# Antibody substitutions against succinate dehydrogenase assembly factor 2

The target, succinate dehydrogenase assembly factor 2 from Leeia: MSDFDRIRWRSRRGLLELDIILERFLINEWHGLSLEEQAIYVEILEETDNDLLDMLNGRTDTQVAHWVPMIERLRKA

The starting antibody Fv: VH: EVQLVESGGGLVQPGGSLRLSCVASGFTFSNHDMNWVRQAPGKGLEWLSYIRFSGHIKYYADSVKGRFTISRDNAKNSMYLQMNSLRAEDTAVYYCVRESSVYIDGDDTLVLDSWGQGTLVTVSS VL: DIVMTQSPLSLPVTPGEPASISCRSSQSLDDSGEDELDWYLQKPGQSPQLLIYLASQRFSGVPDRFSGSGSGTDFTLKISRVEAEDVGVYYCMQNYEPLTFGQGTRLEIK

Structure prediction before any mutation:
Amino acid sequence: MSDFDRIRWRSRRGLLELDIILERFLINEWHGLSLEEQAIYVEILEETDNDLLDMLNGRTDTQVAHWVPMIERLRKA
Amino acid sequence: EVQLVESGGGLVQPGGSLRLSCVASGFTFSNHDMNWVRQAPGKGLEWLSYIRFSGHIKYYADSVKGRFTISRDNAKNSMYLQMNSLRAEDTAVYYCVRESSVYIDGDDTLVLDSWGQGTLVTVSS
Amino acid sequence: DIVMTQSPLSLPVTPGEPASISCRSSQSLDDSGEDELDWYLQKPGQSPQLLIYLASQRFSGVPDRFSGSGSGTDFTLKISRVEAEDVGVYYCMQNYEPLTFGQGTRLEIK
């Protein structure tokens, strides 16, 4: 199993709206990410599902400054 | 009520092909990831394949990779397993299995919550 | 692949007595503080049914005599008082990566 396959498996959260956003991002944008950007995505997956969905829908902003560019990319996906 | 009905099983010779179908009802099929699991006579459960709710992401067990192809048609509430190059060790009951989310402590998790009754595939000369 | 190993493979039990089934994984199933370990029961002539998810959470409709425990690589399913309808084959399954089942534990009334 590739690292990408492992990350795709971890991206299935069980909250449908979130799962749609993450699948679209992984299909369209993952392969254009730097290794640093990929690591930031993996960090973001450690959030709870509701907190992550709130950030991706613009209801809240991240308190982690280095996540901001990735959150913006996920919002646009 | 949730129902998963498998069909397409039967007797086939080694090297042959079969296409299994699973028709879903009682829920919004396009919201759920799906799996195929088999059980050889008198043996345990073996996961075979997974397909995402969108149909875009698929995984296979090593035992069937390259020979079996999972697919789905969300407009028909159906999932399929195309089985090629069948071998005697593929003899089993094949189950269609739904994944559903269960909420716990601020997160969701996915579980295999609904199983069909299975369809028997016999690979024999 | 993550290998799931169950013990015992056959478990004869007197009705009303407790039963305990062990499941061990070849690597940790901990995903951010949650163990991706589920338990299933296949009663004679039936399809499998979910009992326990995330190592310890009872699925809807499962009697409270069933409990799950453990973490990391070592997990246990317990039945506090075995009833006749508990007869069947119990499987553990990991969901940390694409799924694998244990070999099964056949619970029988002796």

Numbering runs sequentially along each chain, without an antibody numbering scheme. The site combines helical target residues (Trp9, Leu16, Asp19, Glu23, Asp49) with loops that include Arg12, Gly14 and Thr48. Initially, CDR-H2 and CDR-L3 share target Trp9, heavy-chain Asp33 and Glu99 form salt bridges with target Arg12, and CDR-H3 lies against target Gly14 and Asp49.

All structures and all verdicts on binding here are computed, not measured. Each step modifies the incumbent, the best design so far, and is compared with it.

## 1. Light-chain Tyr96→Glu and Glu97→Ile

With these substitutions, predicted affinity decreases sharply. Tyr96 packs against and hydrogen-bonds to target Arg6, and its backbone bonds to target Trp9, whereas Glu97 only grazes the site. Losing the ring is a plausible cause, but the variant has no reliable pose and the two effects cannot be separated. The starting design stays.

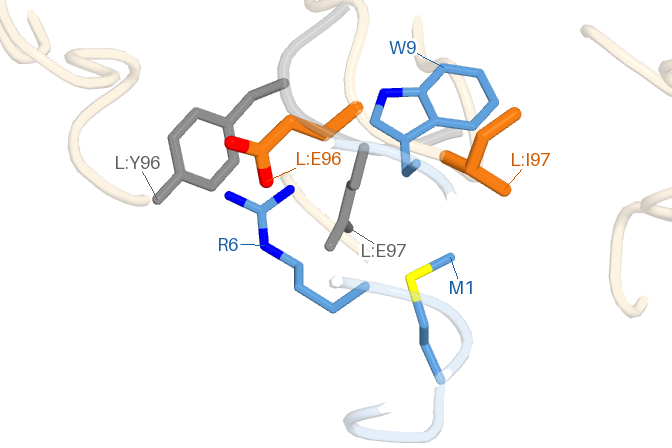
Light-chain Tyr96→Glu and Glu97→Ile, overlaid on the earlier pose near target Met1, Arg6 and Trp9, with old side chains gray, new ones orange and target residues blue. Dashes in these pictures mark polar contacts in a single prediction; a bond that most other predictions lack is treated as absent in the text.

## 2. Heavy-chain Ser54→Gly and Leu110→Val

The pair is predicted to be strongly deleterious and is dropped. In the incumbent, Ser54 hydrogen-bonds to target Glu23, and Leu110 rests on target Arg12 and Gly14. Glycine has no hydroxyl and valine has less reach, but without a trustworthy model of this complex, either explanation is conjecture.

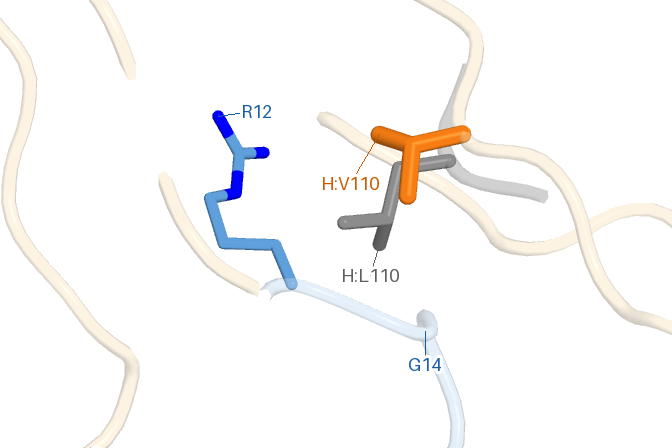
Heavy-chain Leu110→Val beside target Arg12 and Gly14.

## 3. Heavy-chain Gly106→Lys and Asp107→Tyr

Predicted affinity holds about level, so the incumbent stays. Lys106 packs on target Thr48 and bonds backbone to backbone with target Asp49, where glycine hardly made contact. Tyr107 still touches Thr48 and removes a negative charge near Asp49, but gives up the aspartate's contacts with that residue. Heavy-chain Asp33 also loses its salt bridge to target Arg12. Gains and losses may cancel.

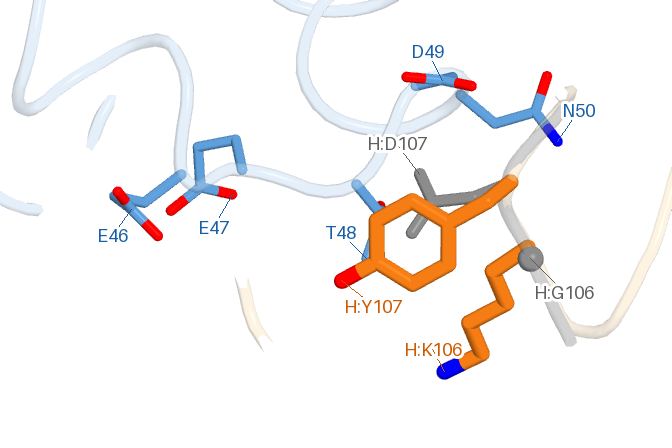
Heavy-chain Gly106→Lys and Asp107→Tyr beside target residues Glu46 through Asn50.

## 4. Heavy-chain Asn31→Leu and Tyr59→Lys

This variant is far inferior by the score and is discarded. Originally, Asn31 touches target Leu16, while Tyr59 packs on target Asp5 and Trp9 and hydrogen-bonds to the Asp5 backbone. Lysine might be unwelcome on this arginine-rich helix, but the new pose is too uncertain to implicate either substitution.

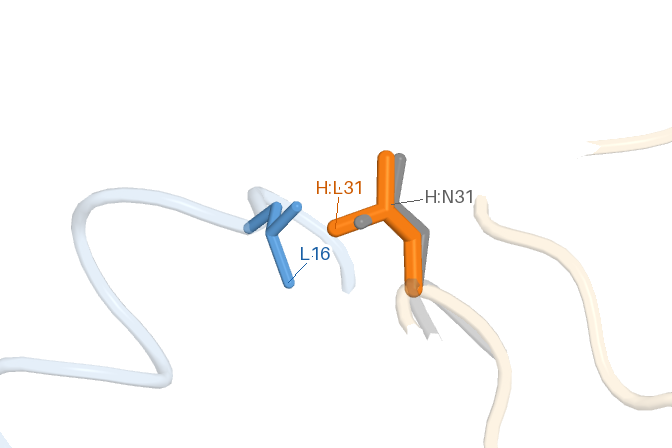
Heavy-chain Asn31→Leu, overlaid on the earlier pose beside target Leu16.

## 5. Heavy-chain Ser54→Lys and light-chain Asp31→Tyr

The combination is predicted to be neutral and is not retained. Lys54 finds no lasting contact to replace the serine's bond to target Glu23. Tyr31 trades a salt bridge with target Arg10 for packing and a hydrogen bond to its backbone. Neither original interaction appears indispensable in this combination.

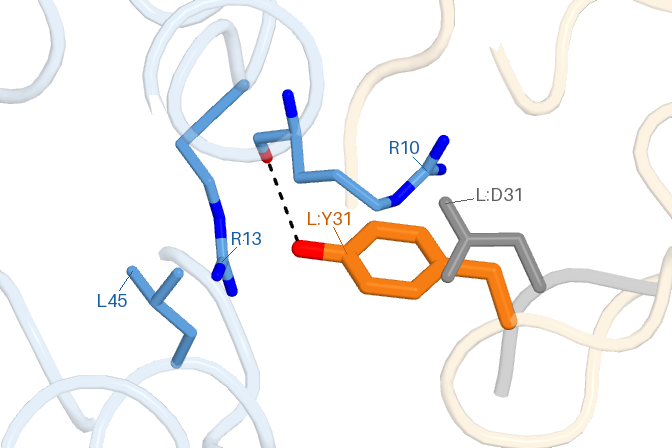
Light-chain Asp31→Tyr near target Arg10, Arg13 and Leu45.

## 6. Heavy-chain Asp108→Gly and Leu110→Tyr

Little changes in predicted affinity, and the incumbent stands. Gly108 removes a negative charge near target Asp49, but also a backbone bond to it and packing on target Gly14. Tyr110 preserves the leucine's contacts with target Arg12 and Gly14 and adds a hydrogen bond to target Asp19. Position 110 can apparently accommodate a ring, at least alongside Gly108.

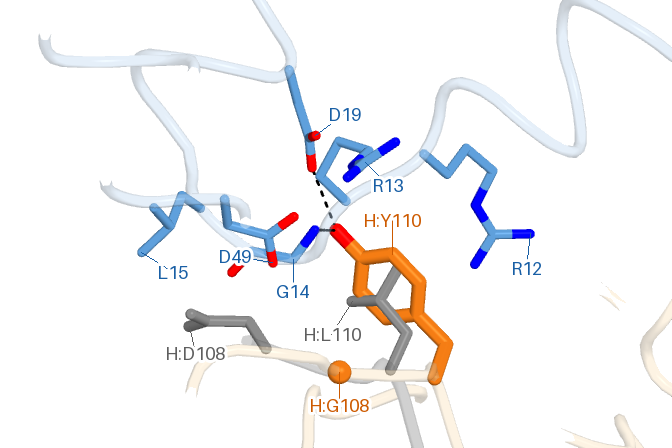
Heavy-chain Asp108→Gly and Leu110→Tyr near target Arg12, Gly14, Asp19 and Asp49.

## 7. Heavy-chain Tyr50→Phe

Predicted affinity increases, and this variant becomes the incumbent. Both rings pack on target Trp9 and Arg12. The tyrosine hydroxyl has no hydrogen-bond partner on the target, so removing it may avoid the cost of burying a polar group. Nearby, heavy-chain Arg52 switches its salt bridge from target Glu23 to Asp19, approaching the like-charged Arg12. That rearrangement may also matter.

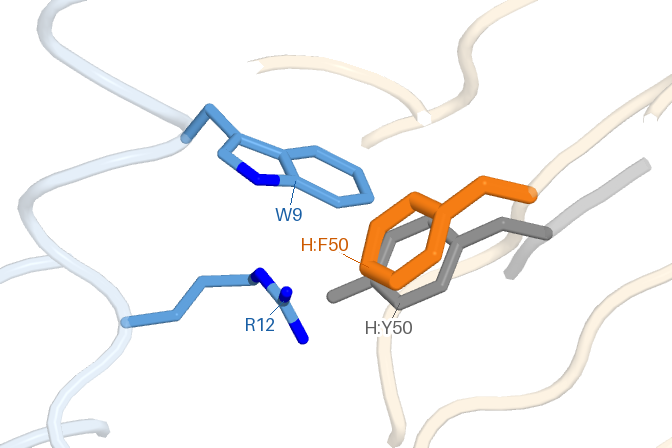
Heavy-chain Tyr50→Phe against target Trp9 and Arg12.

## 8. Light-chain Ser32→Arg and Pro98→Leu

Together these are predicted to be beneficial, and both are carried forward. Ser32 hydrogen-bonds to target Glu46. Arg32 instead packs on Glu46, bonds to the target's Glu47 backbone and forms a salt bridge with its Asp49. A long cation suits this acidic patch, despite target Arg13 nearby. Leu98, like the proline, contacts target Met1 and Trp9. Neither substitution can claim the gain alone.

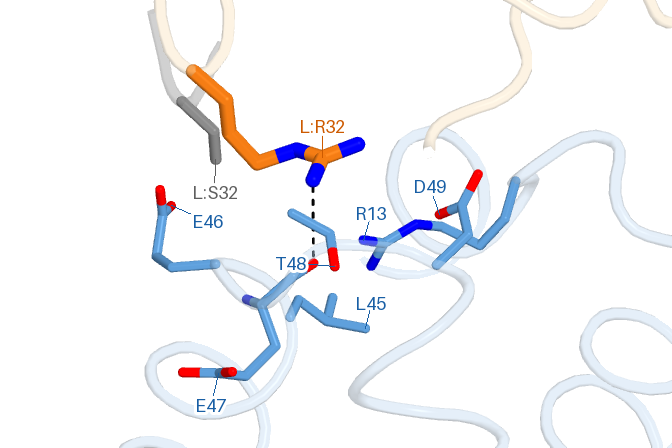
Light-chain Ser32→Arg near target Arg13, Glu46, Glu47 and Asp49.

## 9. Heavy-chain Asp108→Tyr

Here predicted affinity increases greatly, giving a new incumbent. The aspartate holds its charge close to target Asp49. Tyrosine removes that repulsion, keeps the backbone bond to Asp49, and extends packing from target Gly14 to Leu15 and Asp49. Glycine also removed the charge in step 6, with no net gain in that pair, suggesting that filling the space matters too.

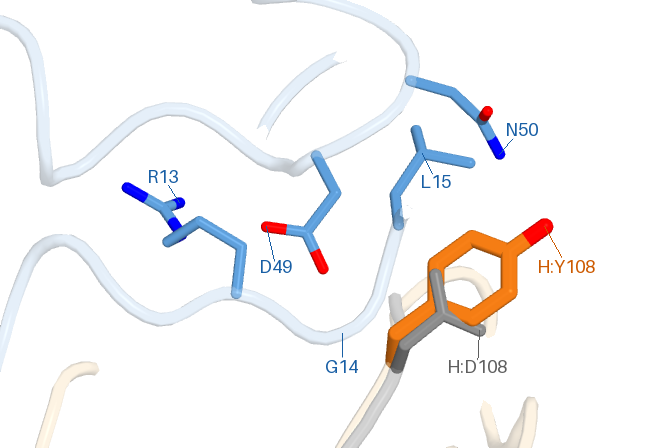
Heavy-chain Asp108→Tyr beside target Gly14, Leu15 and Asp49.

## 10. Heavy-chain Tyr59→Gly

The substitution is predicted to be neutral and is not adopted. The ring's packing on target Asp5 and Trp9 disappears, and glycine offers no replacement, although heavy-chain Phe53 gains contact with target Glu23. A side chain can thus touch the target while seemingly contributing little.

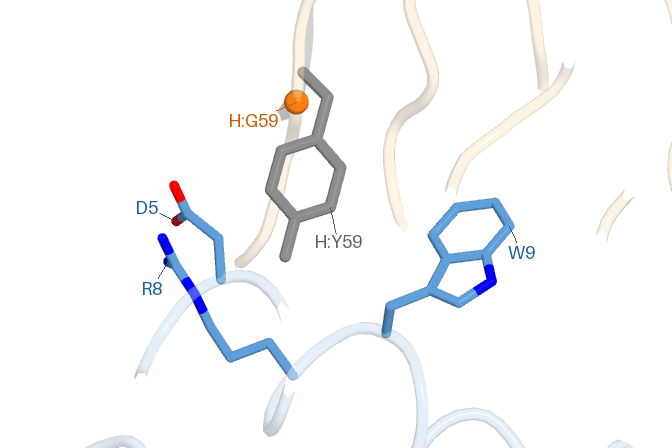
Heavy-chain Tyr59→Gly near target Asp5, Arg8 and Trp9.

## 11. Heavy-chain Leu110→Asp

A large decrease in predicted affinity rules this variant out. Asp110 forms a salt bridge with target Arg12 but loses the leucine's packing on target Gly14. Heavy-chain Asp33 loses its own bridge to Arg12, and light-chain Tyr96 loses contact with target Arg10. The arginine already has acidic partners, so another probably competes with them while sacrificing nonpolar cover.

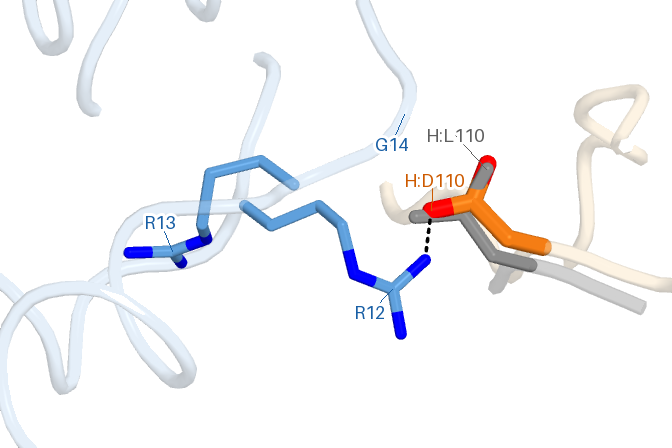
Heavy-chain Leu110→Asp beside target Arg12, Arg13 and Gly14.

## 12. Light-chain Leu98→Arg

By the score, this variant is inferior, so leucine stays. Arg98 still touches target Met1 but no longer packs on target Trp9. Proline and leucine both reach that indole, suggesting that a nonpolar side chain suits this position better than a charged one.

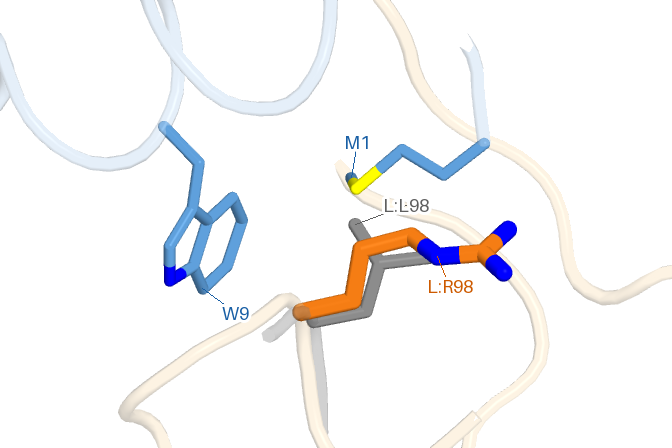
Light-chain Leu98→Arg near target Met1 and Trp9.

## 13. Heavy-chain Asp33→Tyr and Phe50→Tyr

These substitutions are predicted to be severely deleterious and are rejected. Tyr33 packs on target Arg12 and hydrogen-bonds to target Asp19, but cannot provide the aspartate's salt bridge. Tyr50 keeps its packing on target Trp9 and Arg12, while heavy-chain Arg52 returns from target Asp19 to Glu23, reversing step 7. Both substitutions may contribute. The lost Asp33 bridge may not explain the drop alone, since step 3 tolerated its absence.

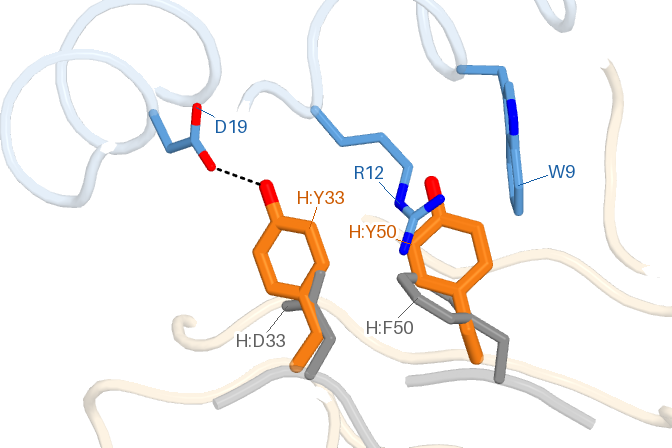
Heavy-chain Asp33→Tyr and Phe50→Tyr near target Trp9, Arg12 and Asp19.

## 14. Light-chain Asp31→Thr and Arg32→Lys

Predicted affinity is essentially unchanged, as is the choice of incumbent. By now Asp31 has no persistent target contact, and threonine adds none. Lys32 retains the packing on target Glu46 and the bond to the Glu47 backbone, but loses the salt bridge with target Asp49. That particular bridge therefore seems dispensable.

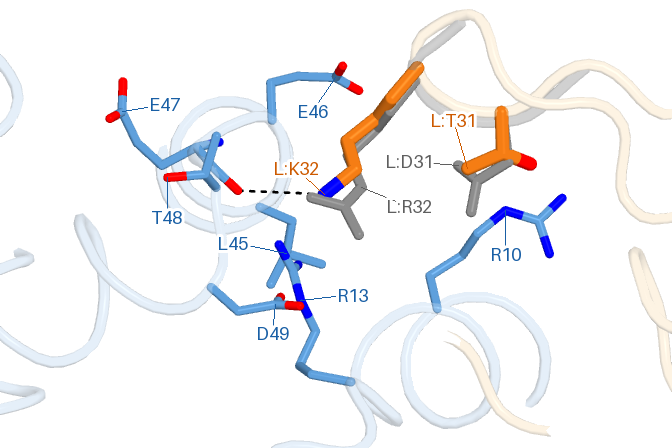
Light-chain Asp31→Thr and Arg32→Lys near target Arg10, Arg13, Glu46, Glu47 and Asp49.

## 15. Light-chain Asn95→Met

Methionine is predicted to be neutral and is not carried forward. Both residues hydrogen-bond to target Trp9 through their own backbone, which plausibly explains the tolerance for a different side chain.

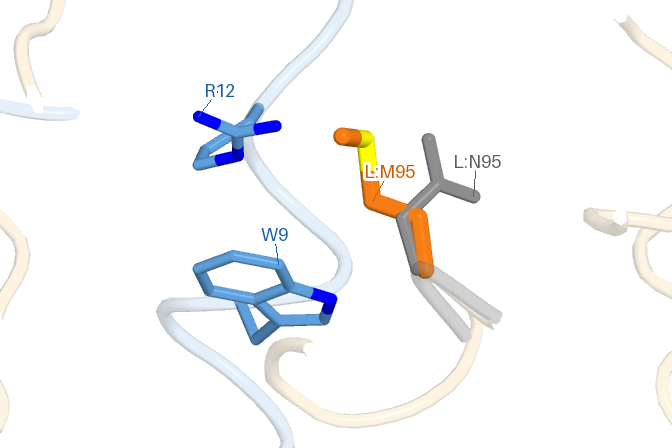
Light-chain Asn95→Met near target Trp9 and Arg12.

## 16. Heavy-chain Phe50→Leu and light-chain Asn95→Ser

This variant is superior by the score and replaces the incumbent. Leu50 keeps nonpolar contact with target Trp9 but no longer reaches target Arg12, and Ser95 preserves the backbone bond to Trp9. Elsewhere, heavy-chain Gly106 gains backbone bonds to target Asp49 and Asn50. Smaller side chains may let the loops settle differently, but the local contacts do not explain the gain or apportion it.

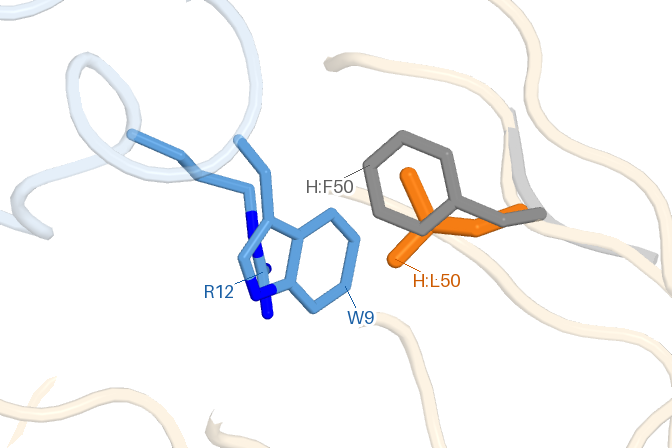
Heavy-chain Phe50→Leu beside target Trp9 and Arg12.

## The resulting design

The best design overall comes from step 16. It carries heavy-chain Tyr50→Leu and Asp108→Tyr, with light-chain Ser32→Arg, Asn95→Ser and Pro98→Leu. Its predicted affinity is far above that of the start, and its interface is modelled with confidence.

Final sequence: VH: EVQLVESGGGLVQPGGSLRLSCVASGFTFSNHDMNWVRQAPGKGLEWLSLIRFSGHIKYYADSVKGRFTISRDNAKNSMYLQMNSLRAEDTAVYYCVRESSVYIDGDYTLVLDSWGQGTLVTVSS VL: DIVMTQSPLSLPVTPGEPASISCRSSQSLDDRGEDELDWYLQKPGQSPQLLIYLASQRFSGVPDRFSGSGSGTDFTLKISRVEAEDVGVYYCMQSYELLTFGQGTRLEIK

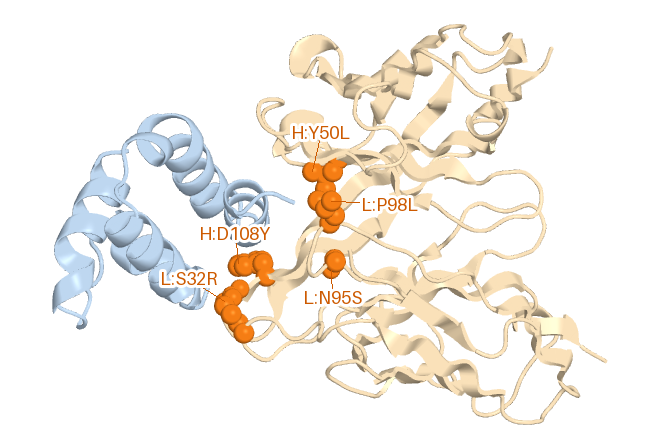
The final complex, with the target pale blue, the binder pale orange and side chains that differ from the start shown as orange spheres.

## What the target asks of a binder

Around target Trp9, the predictions favor nonpolar side chains: phenylalanine or leucine at heavy-chain 50, and leucine over arginine at light-chain 98. Light-chain 95 binds through its backbone in the models and tolerates variety, while heavy-chain Tyr59 appears expendable. Light-chain Tyr96 seems worth keeping, although it was changed only in a pair.

At the target's Arg12–Leu15 loop, the favored arrangement retains heavy-chain Asp33 and Glu99 as charge partners, with leucine at heavy-chain 110 covering Gly14. Tyrosine at heavy-chain 108, spanning target Gly14, Leu15 and Asp49, gives the largest predicted gain. The acidic Glu46–Asp49 stretch accepts arginine or lysine at light-chain 32.

The predictions argue against aspartate at heavy-chain 108, where it faces a like charge, and against trading nonpolar packing for charge at light-chain 98 or heavy-chain 110, even when a new salt bridge forms.